# Side-chain replacements in a minibinder against a BFN domain-containing protein

The target was a BFN domain-containing protein from Planctomycetota.

Target sequence: MLVPVNISRLLIREMADSQFVTLQEVEGSRSFPIAIGLNEAFAIERRMNGTVPPRPQTHDLLDSILASMDAKLVRIEIHDLDAGTFHARLVLEHEGRSITVDSRPSDALALGVASDTPVFVEDAVIEEAGSVASSSDGGGPSESPGFDEDLDEDDSEFQ

Starting minibinder sequence: SLVENVKKQLGLTDPQDIKDIEEFLEFFEELVGKGDRPEDLKNQPVRFYLIDPKTGKIAKSYRLILRLKQ

Backbone model:
């Protein structure tokens, strides 16, 4: 069953390979993060703000291609989580037909934020991804002891 | 803790913002611990963006330095 979600958070770490976008249920309490690339995170940020660059960037170009071909992005579906990788599809309408296109969630989200395209997640996917709000025993942080701030240890190490 | 450091850096006082950041940082720590080496994570500049669910626009943006234990 497809569940509607919105982007609730975006984390950009320019010096790291992975950035994060958090999706949250529109009518529920579950949420989950997706690891995305830096270029896609910047595209999401810029397109979410409505900033128009002087020249079209990749996702603006994709919008222009869809428009030139008289195709409309109707919705985004995040439909599978396989070996830690989220799979998405674009659902397009063209000449009265529904067309699906395989996509990374990062590209789908970057494309869809500019037009407020509805985003959906399979219930099994959001359940498998786990969220703090939906987890009680399996997702507890009781065995994750390594990442506390400690200024004394920073002072004691060569930098 | 990481949460307390973020609260100091950002001057967070709104309980909802604090809760939202606590939940995000908990997921971040879990994901980072599985994917990145600790030394690669020291003193990382990061940006947090909180999106307004009513408008779909960025409501708040934060810049902070994450310092990780060892």
């Amino acid at each position: 069953m497809l569940v509607p979600v919105n982007i609730s958070r975006l984390l950009i770490r320019e010096m790291a390979d992975s950035q994060f976008v958090t999706l949250q249920e529109v009518e529920g309490s579950r949420s989950f993060p997706i690891a995305i690339g830096l270029n896609e995170a910047f595209a999401i940020e810029r397109r979410m703000n409505g900033t128009v660059p002087p020249r079209p960037q990749t996702h603006d170009l994709l919008d222009s291609i869809l428009a030139s071909m008289d195709a409309k992005l109707v919705r985004i579906e995040i439909h599978d989580l396989d070996a830690g990788t989220f799979h998405a599809r674009l659902v397009l309408e063209h000449e009265g037909r529904s067309i699906t296109v395989d996509s990374r969630p990062s590209d789908a989200l970057a494309l869809g934020v500019a037009s407020d395209t509805p985003v959906f997640v399979e219930d099994a996917v959001i359940e498998e991804a786990g969220s703090v709000a939906s987890s009680s025993d399996g997702g507890g942080p009781s065995e994750s002891p390594g990442f506390d701030e400690d200024l004394d240890e920073d002072d004691s190490e060569f930098q | 803790s990481l949460v307390e450091n973020v609260k100091k850096q950002l001057g967070l006082t709104d309980p909802q913002d604090i809760k939202d950041i606590e939940e995000f940082l908990e997921f971040f720590e879990e994901l980072v611990g599985k994917g990145d080496r600790p030394e690669d994570l020291k003193n990382q500049p990061v940006r947090f963006y909180l999106i307004d669910p009513k408008t779909g626009k960025i409501a708040k943006s934060y810049r902070l330095i994450l310092r990780l234990k060892q």

All structures and binding effects were computed, and confirming them would take experiments.

## K42R, V46L and K57I

The mutant combining K42R, V46L and K57I was predicted to bind about as tightly as the starting sequence, which remained the working design. In the binder's first strand, Leu46 kept valine's contact with target Arg13 but lost Leu11. In the loops, Ile57 gave up a hydrogen bond to the backbone of target Met48, and position 42 stayed out of steady contact.

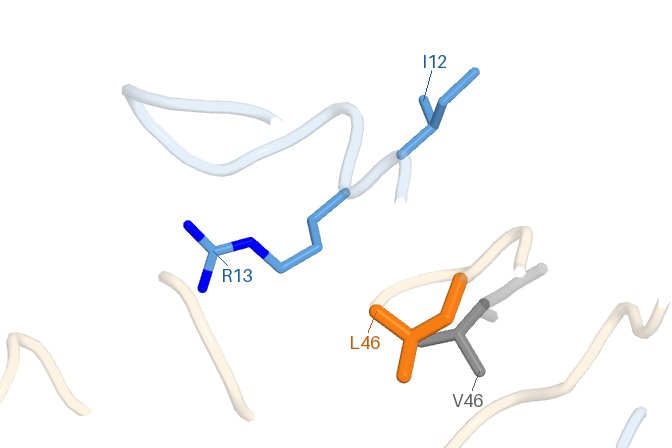
V46L near target Ile12 and Arg13, with the old binder laid onto the new pose, the old side chain gray, the new one orange and target residues blue. Dashes in these pictures mark polar contacts in a single prediction; the description keeps to bonds found in a majority of the models.

## E23K

E23K left predicted binding essentially unchanged and was not kept. Glutamate and lysine at this position in the second helix both only grazed target Arg9, which may explain why reversing the charge mattered so little.

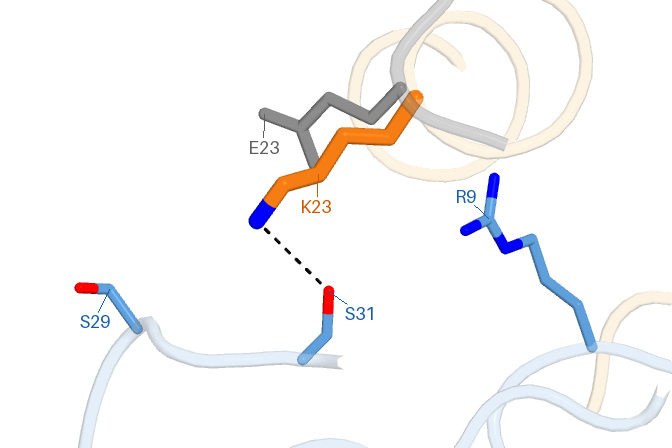
E23K beside target Arg9, Ser29 and Ser31.

## L2Y

The L2Y mutant was predicted to bind much like the working design and was set aside. Neither leucine nor the larger tyrosine made lasting contact with the target from this site in the first helix.

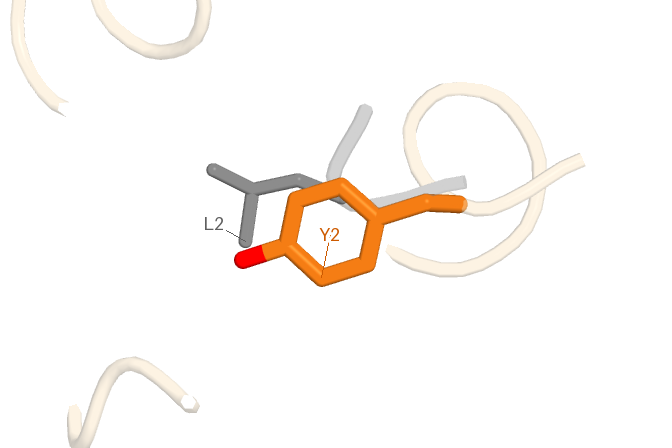
L2Y, with the old binder laid onto the new pose and no target residue close enough to draw.

## R47H, F48R and R67P

Together, R47H, F48R and R67P were predicted to diminish binding greatly and were discarded. In the first strand, Arg47 had hydrogen-bonded backbone to backbone with target Ile12, and Phe48 had rested on target Leu11. Loop residue Arg67 had only brushed target Leu151. The mutant could not be placed reliably. Putting a charge on a hydrophobic contact was a plausible cause, although no replacement was tested alone.

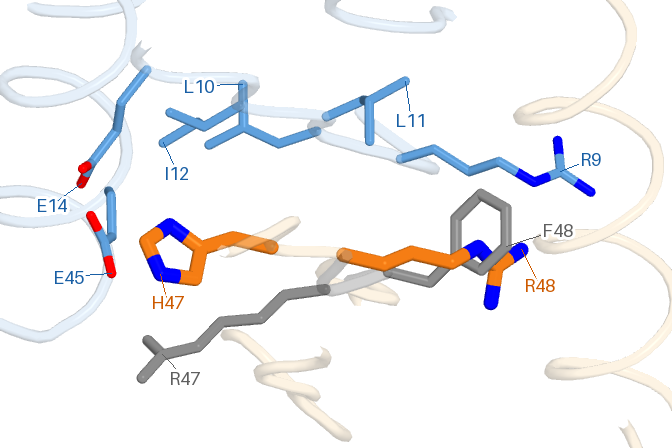
R47H and F48R near target Leu10, Leu11, Ile12 and Glu14.

## F27L

F27L had no appreciable effect on predicted binding and was not retained. In the second helix, Phe27 had only skimmed target Ser31, whereas Leu27 settled against target Pro33. This new nonpolar contact brought no evident advantage.

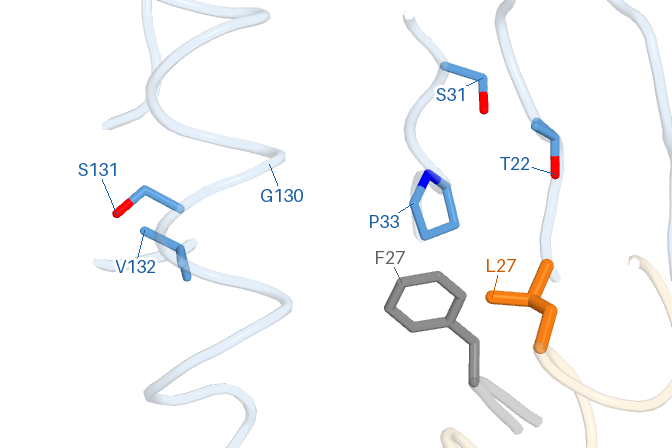
F27L near target Thr22, Ser31 and Pro33.

## D20N

D20N was predicted to boost binding and entered the working design. Asp20, in the second helix, had formed a salt bridge with target Arg9, while the neutral Asn20 made no steady target contact. The binder shifted, however, and its Phe27 came to lie against Arg9. An aromatic ring can pack well along arginine, and this arrangement may have outweighed the lost ion pair.

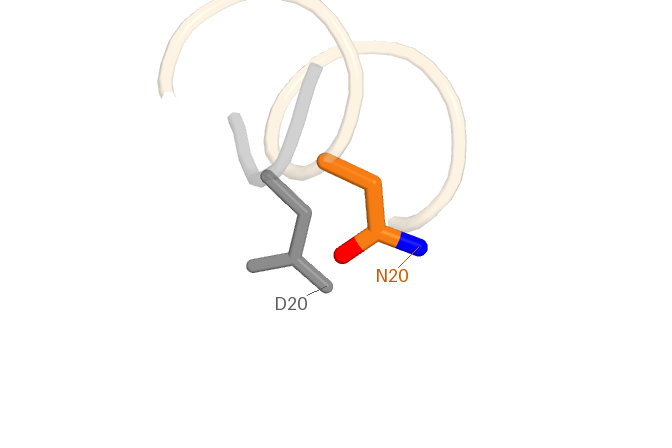
D20N, with the old binder laid onto the new pose and no target residue within drawing range.

## V32F

With V32F, predicted binding stayed about level, so the working design kept valine. The larger side chain, in the second helix, preserved contact with target Arg13 and also reached target Phe20. Meanwhile, binder Phe28 parted from target Arg13 and binder Pro45 from target Met15, possibly cancelling the gain.

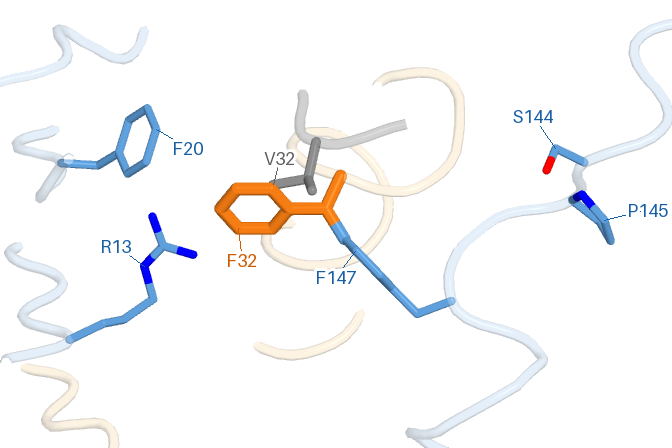
V32F near target Arg13, Phe20 and Phe147.

## Q9H, F28Y and Y62H

The mutant carrying Q9H, F28Y and Y62H was predicted to bind far more weakly and was dropped. Gln9, in the first helix, had touched and hydrogen-bonded to target Ser156, and Phe28, in the second, had lain against target Leu11 and Arg13. Tyr62, in the second strand, had no stable target partner. No dependable complex emerged, so the contacts could not identify the cause.

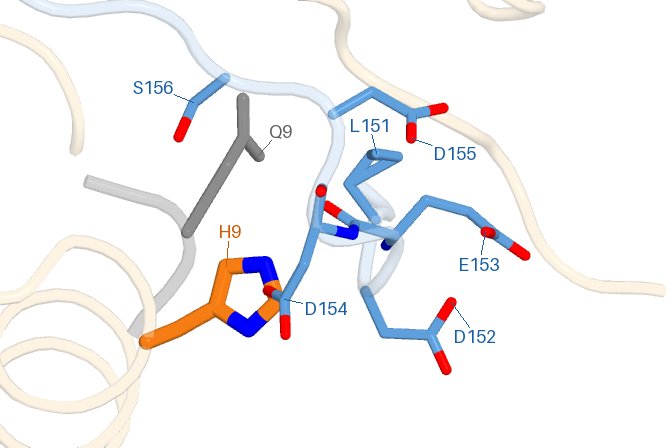
Q9H near target residues Leu151 to Ser156, with the mutant laid onto the earlier design's pose.

## E29K, V32F and Q44E

Combining E29K, V32F and Q44E gave a mutant predicted to bind more tightly, and all three were carried forward. In the first strand, Glu44 formed a salt bridge with target Arg13, which glutamine had scarcely reached. Phe32 added target Leu11 and Phe20 to valine's contact with Arg13, while helical position 29 had no steady partner before or after. Because V32F alone had been neutral, the salt bridge was a plausible contributor, but its effect was not isolated.

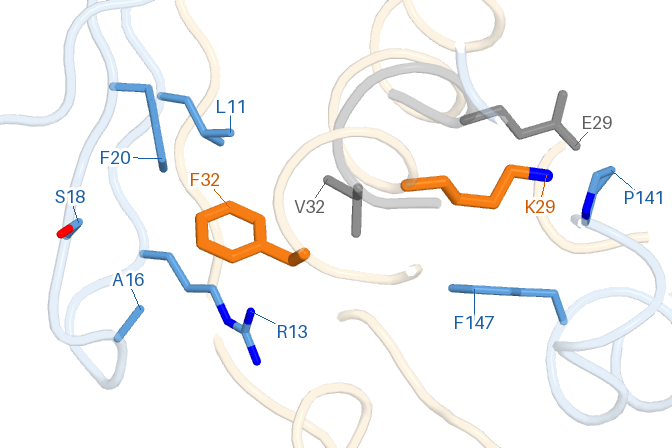
V32F and E29K, with target Leu11, Arg13, Phe20 and Phe147.

## E4A, F28G and I51A

E4A, F28G and I51A jointly diminished predicted binding and were rejected. Gly28 lost the ring that had covered target Leu11 and Arg13. In the first strand, Ala51 kept its backbone hydrogen bond and packing with target Ser8 but lost isoleucine's reach to Ile7, Arg9 and Met48. Position 4, in the first helix, stayed off the interface. New contacts elsewhere, including binder Pro53 against target Gln24, apparently could not make up for the missing hydrophobic bulk.

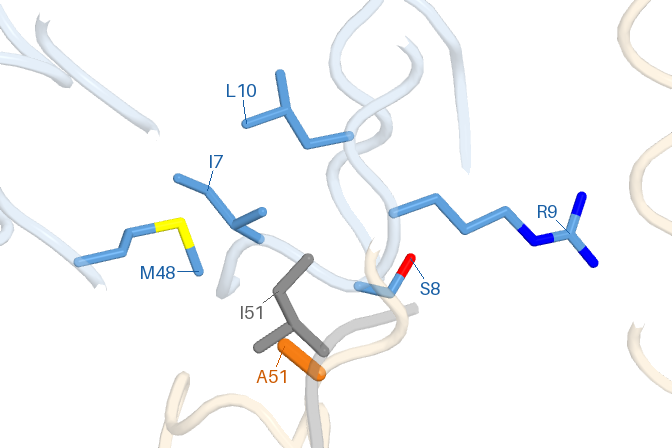
I51A among target Ile7, Ser8, Arg9, Leu10 and Met48.

## L2I, N5Y and D17Q

The L2I, N5Y and D17Q mutant was predicted to bind much more weakly and was not pursued. In the working design, Leu2 now leaned on target Leu151, whereas the binder's helical Asn5 and Asp17 made no persistent target contact. The mutant had no reliable placement, and the earlier contacts did not explain so large a loss.

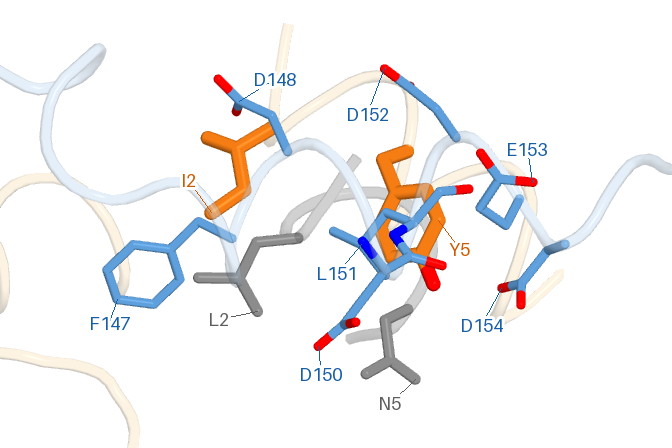
L2I and N5Y near target Phe147, Asp150 and Leu151, with the mutant laid onto the earlier design's pose.

## F24W

F24W was predicted to diminish binding, and phenylalanine stayed. Either ring, projecting from the second helix, met target Leu11. The shifted mutant even gained a salt bridge between binder Arg67 and target Glu157, along with packing between binder Phe28 and target Phe147. The contacts therefore left the decline unexplained, though tryptophan may have been too bulky for the site.

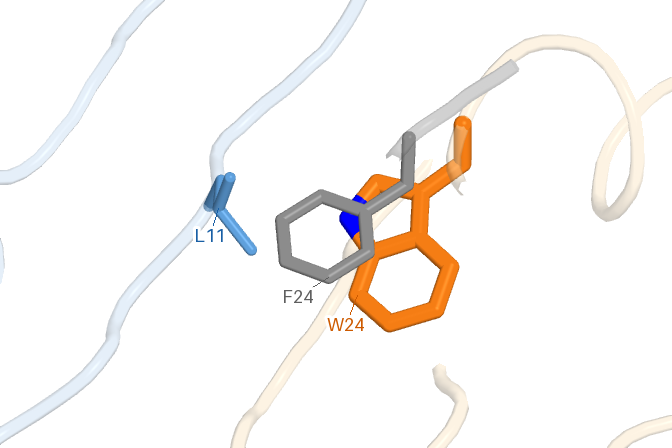
F24W against target Leu11.

## K69M

K69M made little difference to predicted binding and was left out. This loop position had no steady target contact as either lysine or methionine. Binder Tyr49 slipped away from target Ile12 without apparent cost.

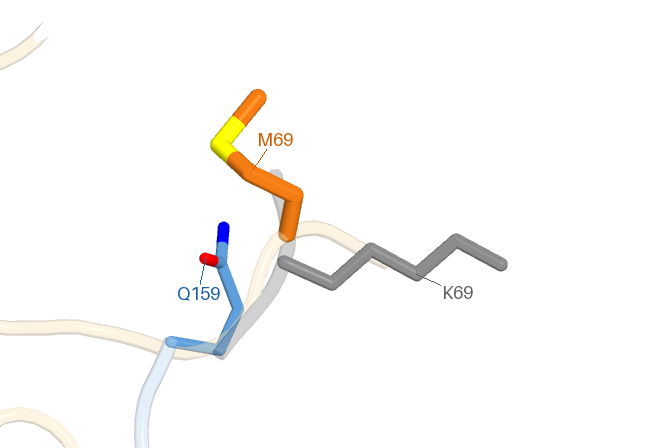
K69M near target Gln159, with the old binder laid onto the new pose.

## F32Q, I51S and K57V

With F32Q, I51S and K57V, the binder was predicted to bind more weakly, and the working design stood. Gln32 lost phenylalanine's contacts with target Leu11, Arg13 and Phe20. Ser51 held on to target Ser8 but not Ile7, Arg9 or Met48, and Val57 gave up only glancing contacts. Trading hydrophobic side chains for smaller polar ones probably caused the decline, although the share of each position was unresolved.

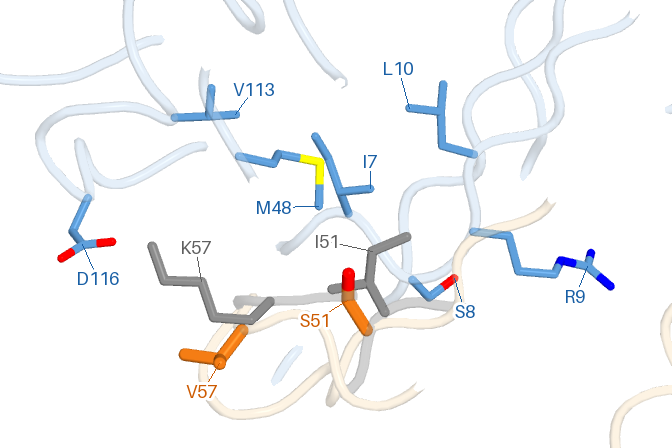
I51S and K57V near target Ile7, Ser8, Arg9, Met48, Val113 and Asp116.

## E26A, K34R and D40N

E26A, K34R and D40N together left predicted binding about the same and were not adopted. In the binder's loop, Arg34 lost lysine's hydrogen bond to the backbone of target Ser136, while Asn40 gained a backbone hydrogen bond to target Arg13. Binder Lys57 also bonded to the backbone of target Met48, and helical position 26 remained disengaged. These polar exchanges may simply have balanced.

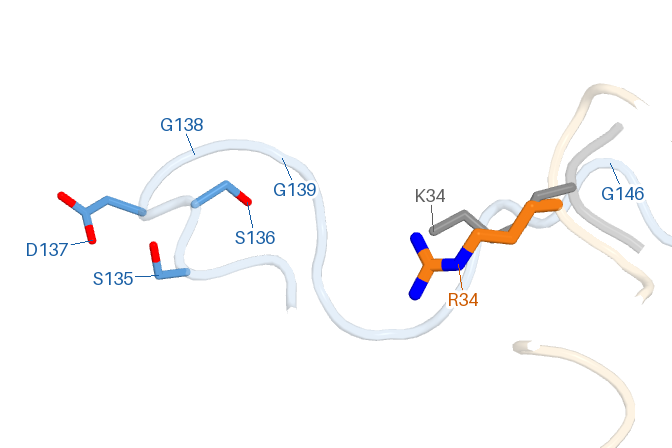
K34R near target Ser136, Asp137 and Gly146.

## L2I, F32K and I51V

The combination of L2I, F32K and I51V was predicted to diminish binding and was discarded. Ile2 lost touch with target Leu151, and Val51 retained target Ile7, Ser8 and Met48 but fell short of Arg9. Lys32 kept none of phenylalanine's contacts, perhaps because a positive charge suited neither the hydrophobic patch nor target Arg13 beside it. Any of these losses could have contributed.

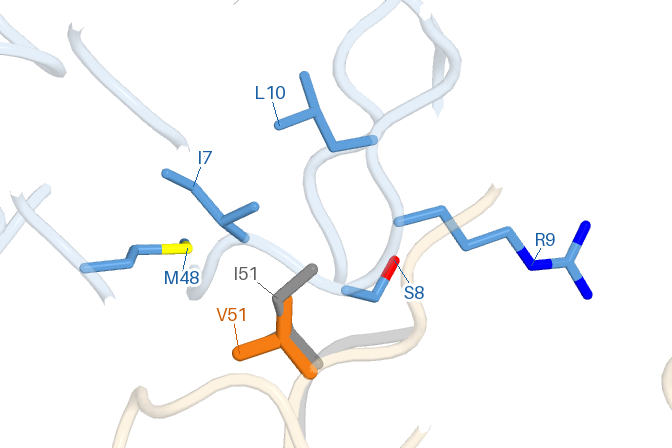
I51V among target Ile7, Ser8, Arg9, Leu10 and Met48.

## I58P

The I58P mutant was predicted to bind more weakly, so isoleucine was retained. Both residues touched target Met48 from a binder loop, but the contacts elsewhere rearranged: binder Tyr49 lost target Ile12 and gained Met48, while binder Arg47 and Pro53 picked up packing. These changes offered no clear explanation, though proline's restricted backbone may have strained the loop.

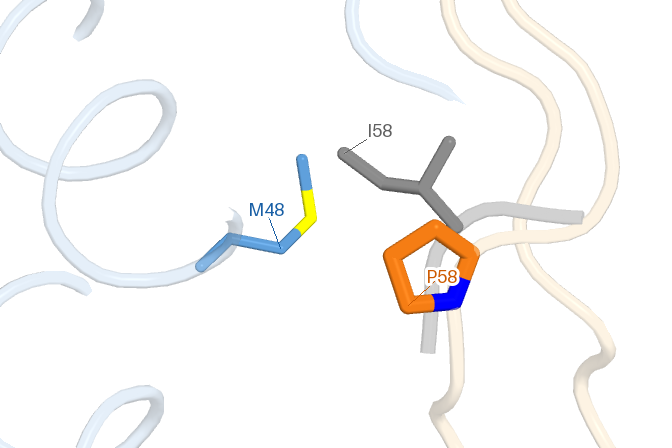
I58P beside target Met48, with the old binder laid onto the new pose.

## F48I

F48I diminished predicted binding and was not kept. In the working design, Phe48 lay against target Arg9, whereas Ile48 only brushed target Leu10 and Leu11. In the second helix, Phe27, Phe28 and Phe32 lost target Arg9, Arg13 and Phe20, respectively, although Phe28 gained Phe20. The strand's aromatic ring thus seemed to help position the helix as well.

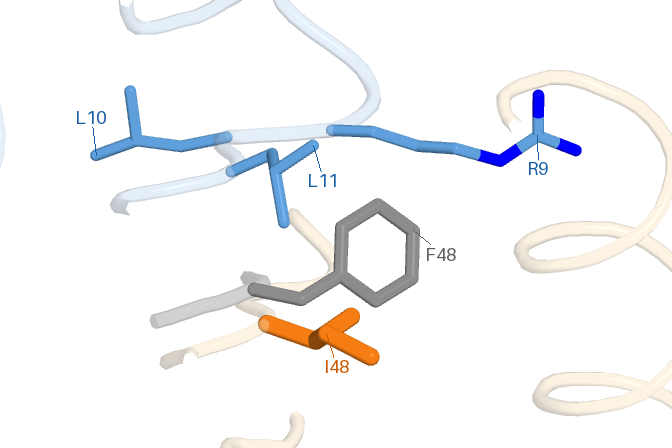
F48I beside target Arg9, Leu10 and Leu11.

## F28Y

On its own, F28Y was predicted to boost binding, and it was kept. Tyr28 covered target Leu11 and Arg13 just as phenylalanine had, so the contacts did not account for the gain. Its hydroxyl may have suited the polar surroundings of the arginine. The result suggested that the earlier loss with Q9H and Y62H arose from those replacements or from the different sequence context.

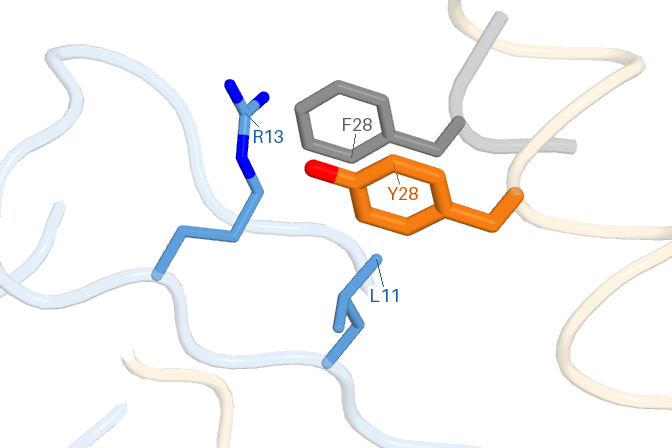
F28Y against target Leu11 and Arg13.

## The design carrying D20N, F28Y, E29K, V32F and Q44E

The last working design was the best overall. Its interface was modelled with confidence, and it was predicted to bind far more tightly than the starting minibinder.

Final sequence: SLVENVKKQLGLTDPQDIKNIEEFLEFYKELFGKGDRPEDLKNEPVRFYLIDPKTGKIAKSYRLILRLKQ

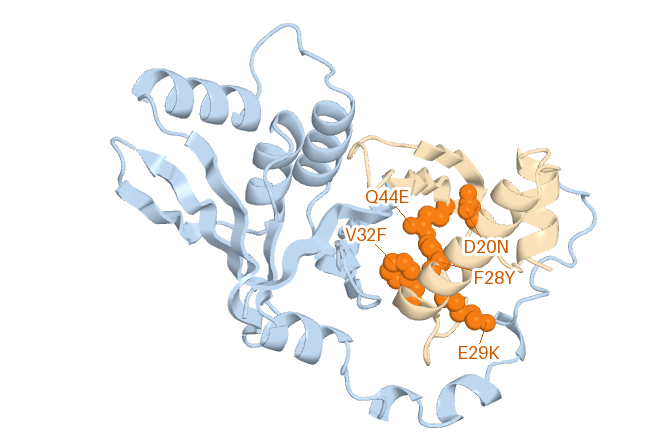
The whole final complex, with the target pale blue, the binder pale orange and side chains that differ from the start as orange spheres.

## What the predictions favored

The predictions favored a binder strand paired with the target's strand, with backbone hydrogen bonds from binder Arg47, Tyr49 and Ile51 to target Ile12, Leu10 and Ser8. Along that strand they preferred an aromatic ring at position 48 and a full-sized isoleucine at 51, although smaller residues at 51 were tested only alongside other replacements. Binder Ile51 and Ile58 both covered target Met48.

From the second helix, the favored design laid hydrophobic, mostly aromatic side chains over the target: Phe24 on Leu11, Phe27 on Arg9 and Pro33, Tyr28 on Leu11 and Arg13, Leu31 on Phe20 and Pro33, and Phe32 on Arg13 and Phe20. The two target arginines appeared to call for different partners. Arg13 paired with the acidic binder Glu44, whereas near Arg9 a neutral residue at binder position 20, accompanied by aromatic packing, was preferred to a salt bridge.

The predictions argued against tryptophan at binder position 24, isoleucine at 48 and proline at 58. Combined replacements also cautioned, less certainly, against glycine at 28, glutamine or lysine at 32 and arginine at 48.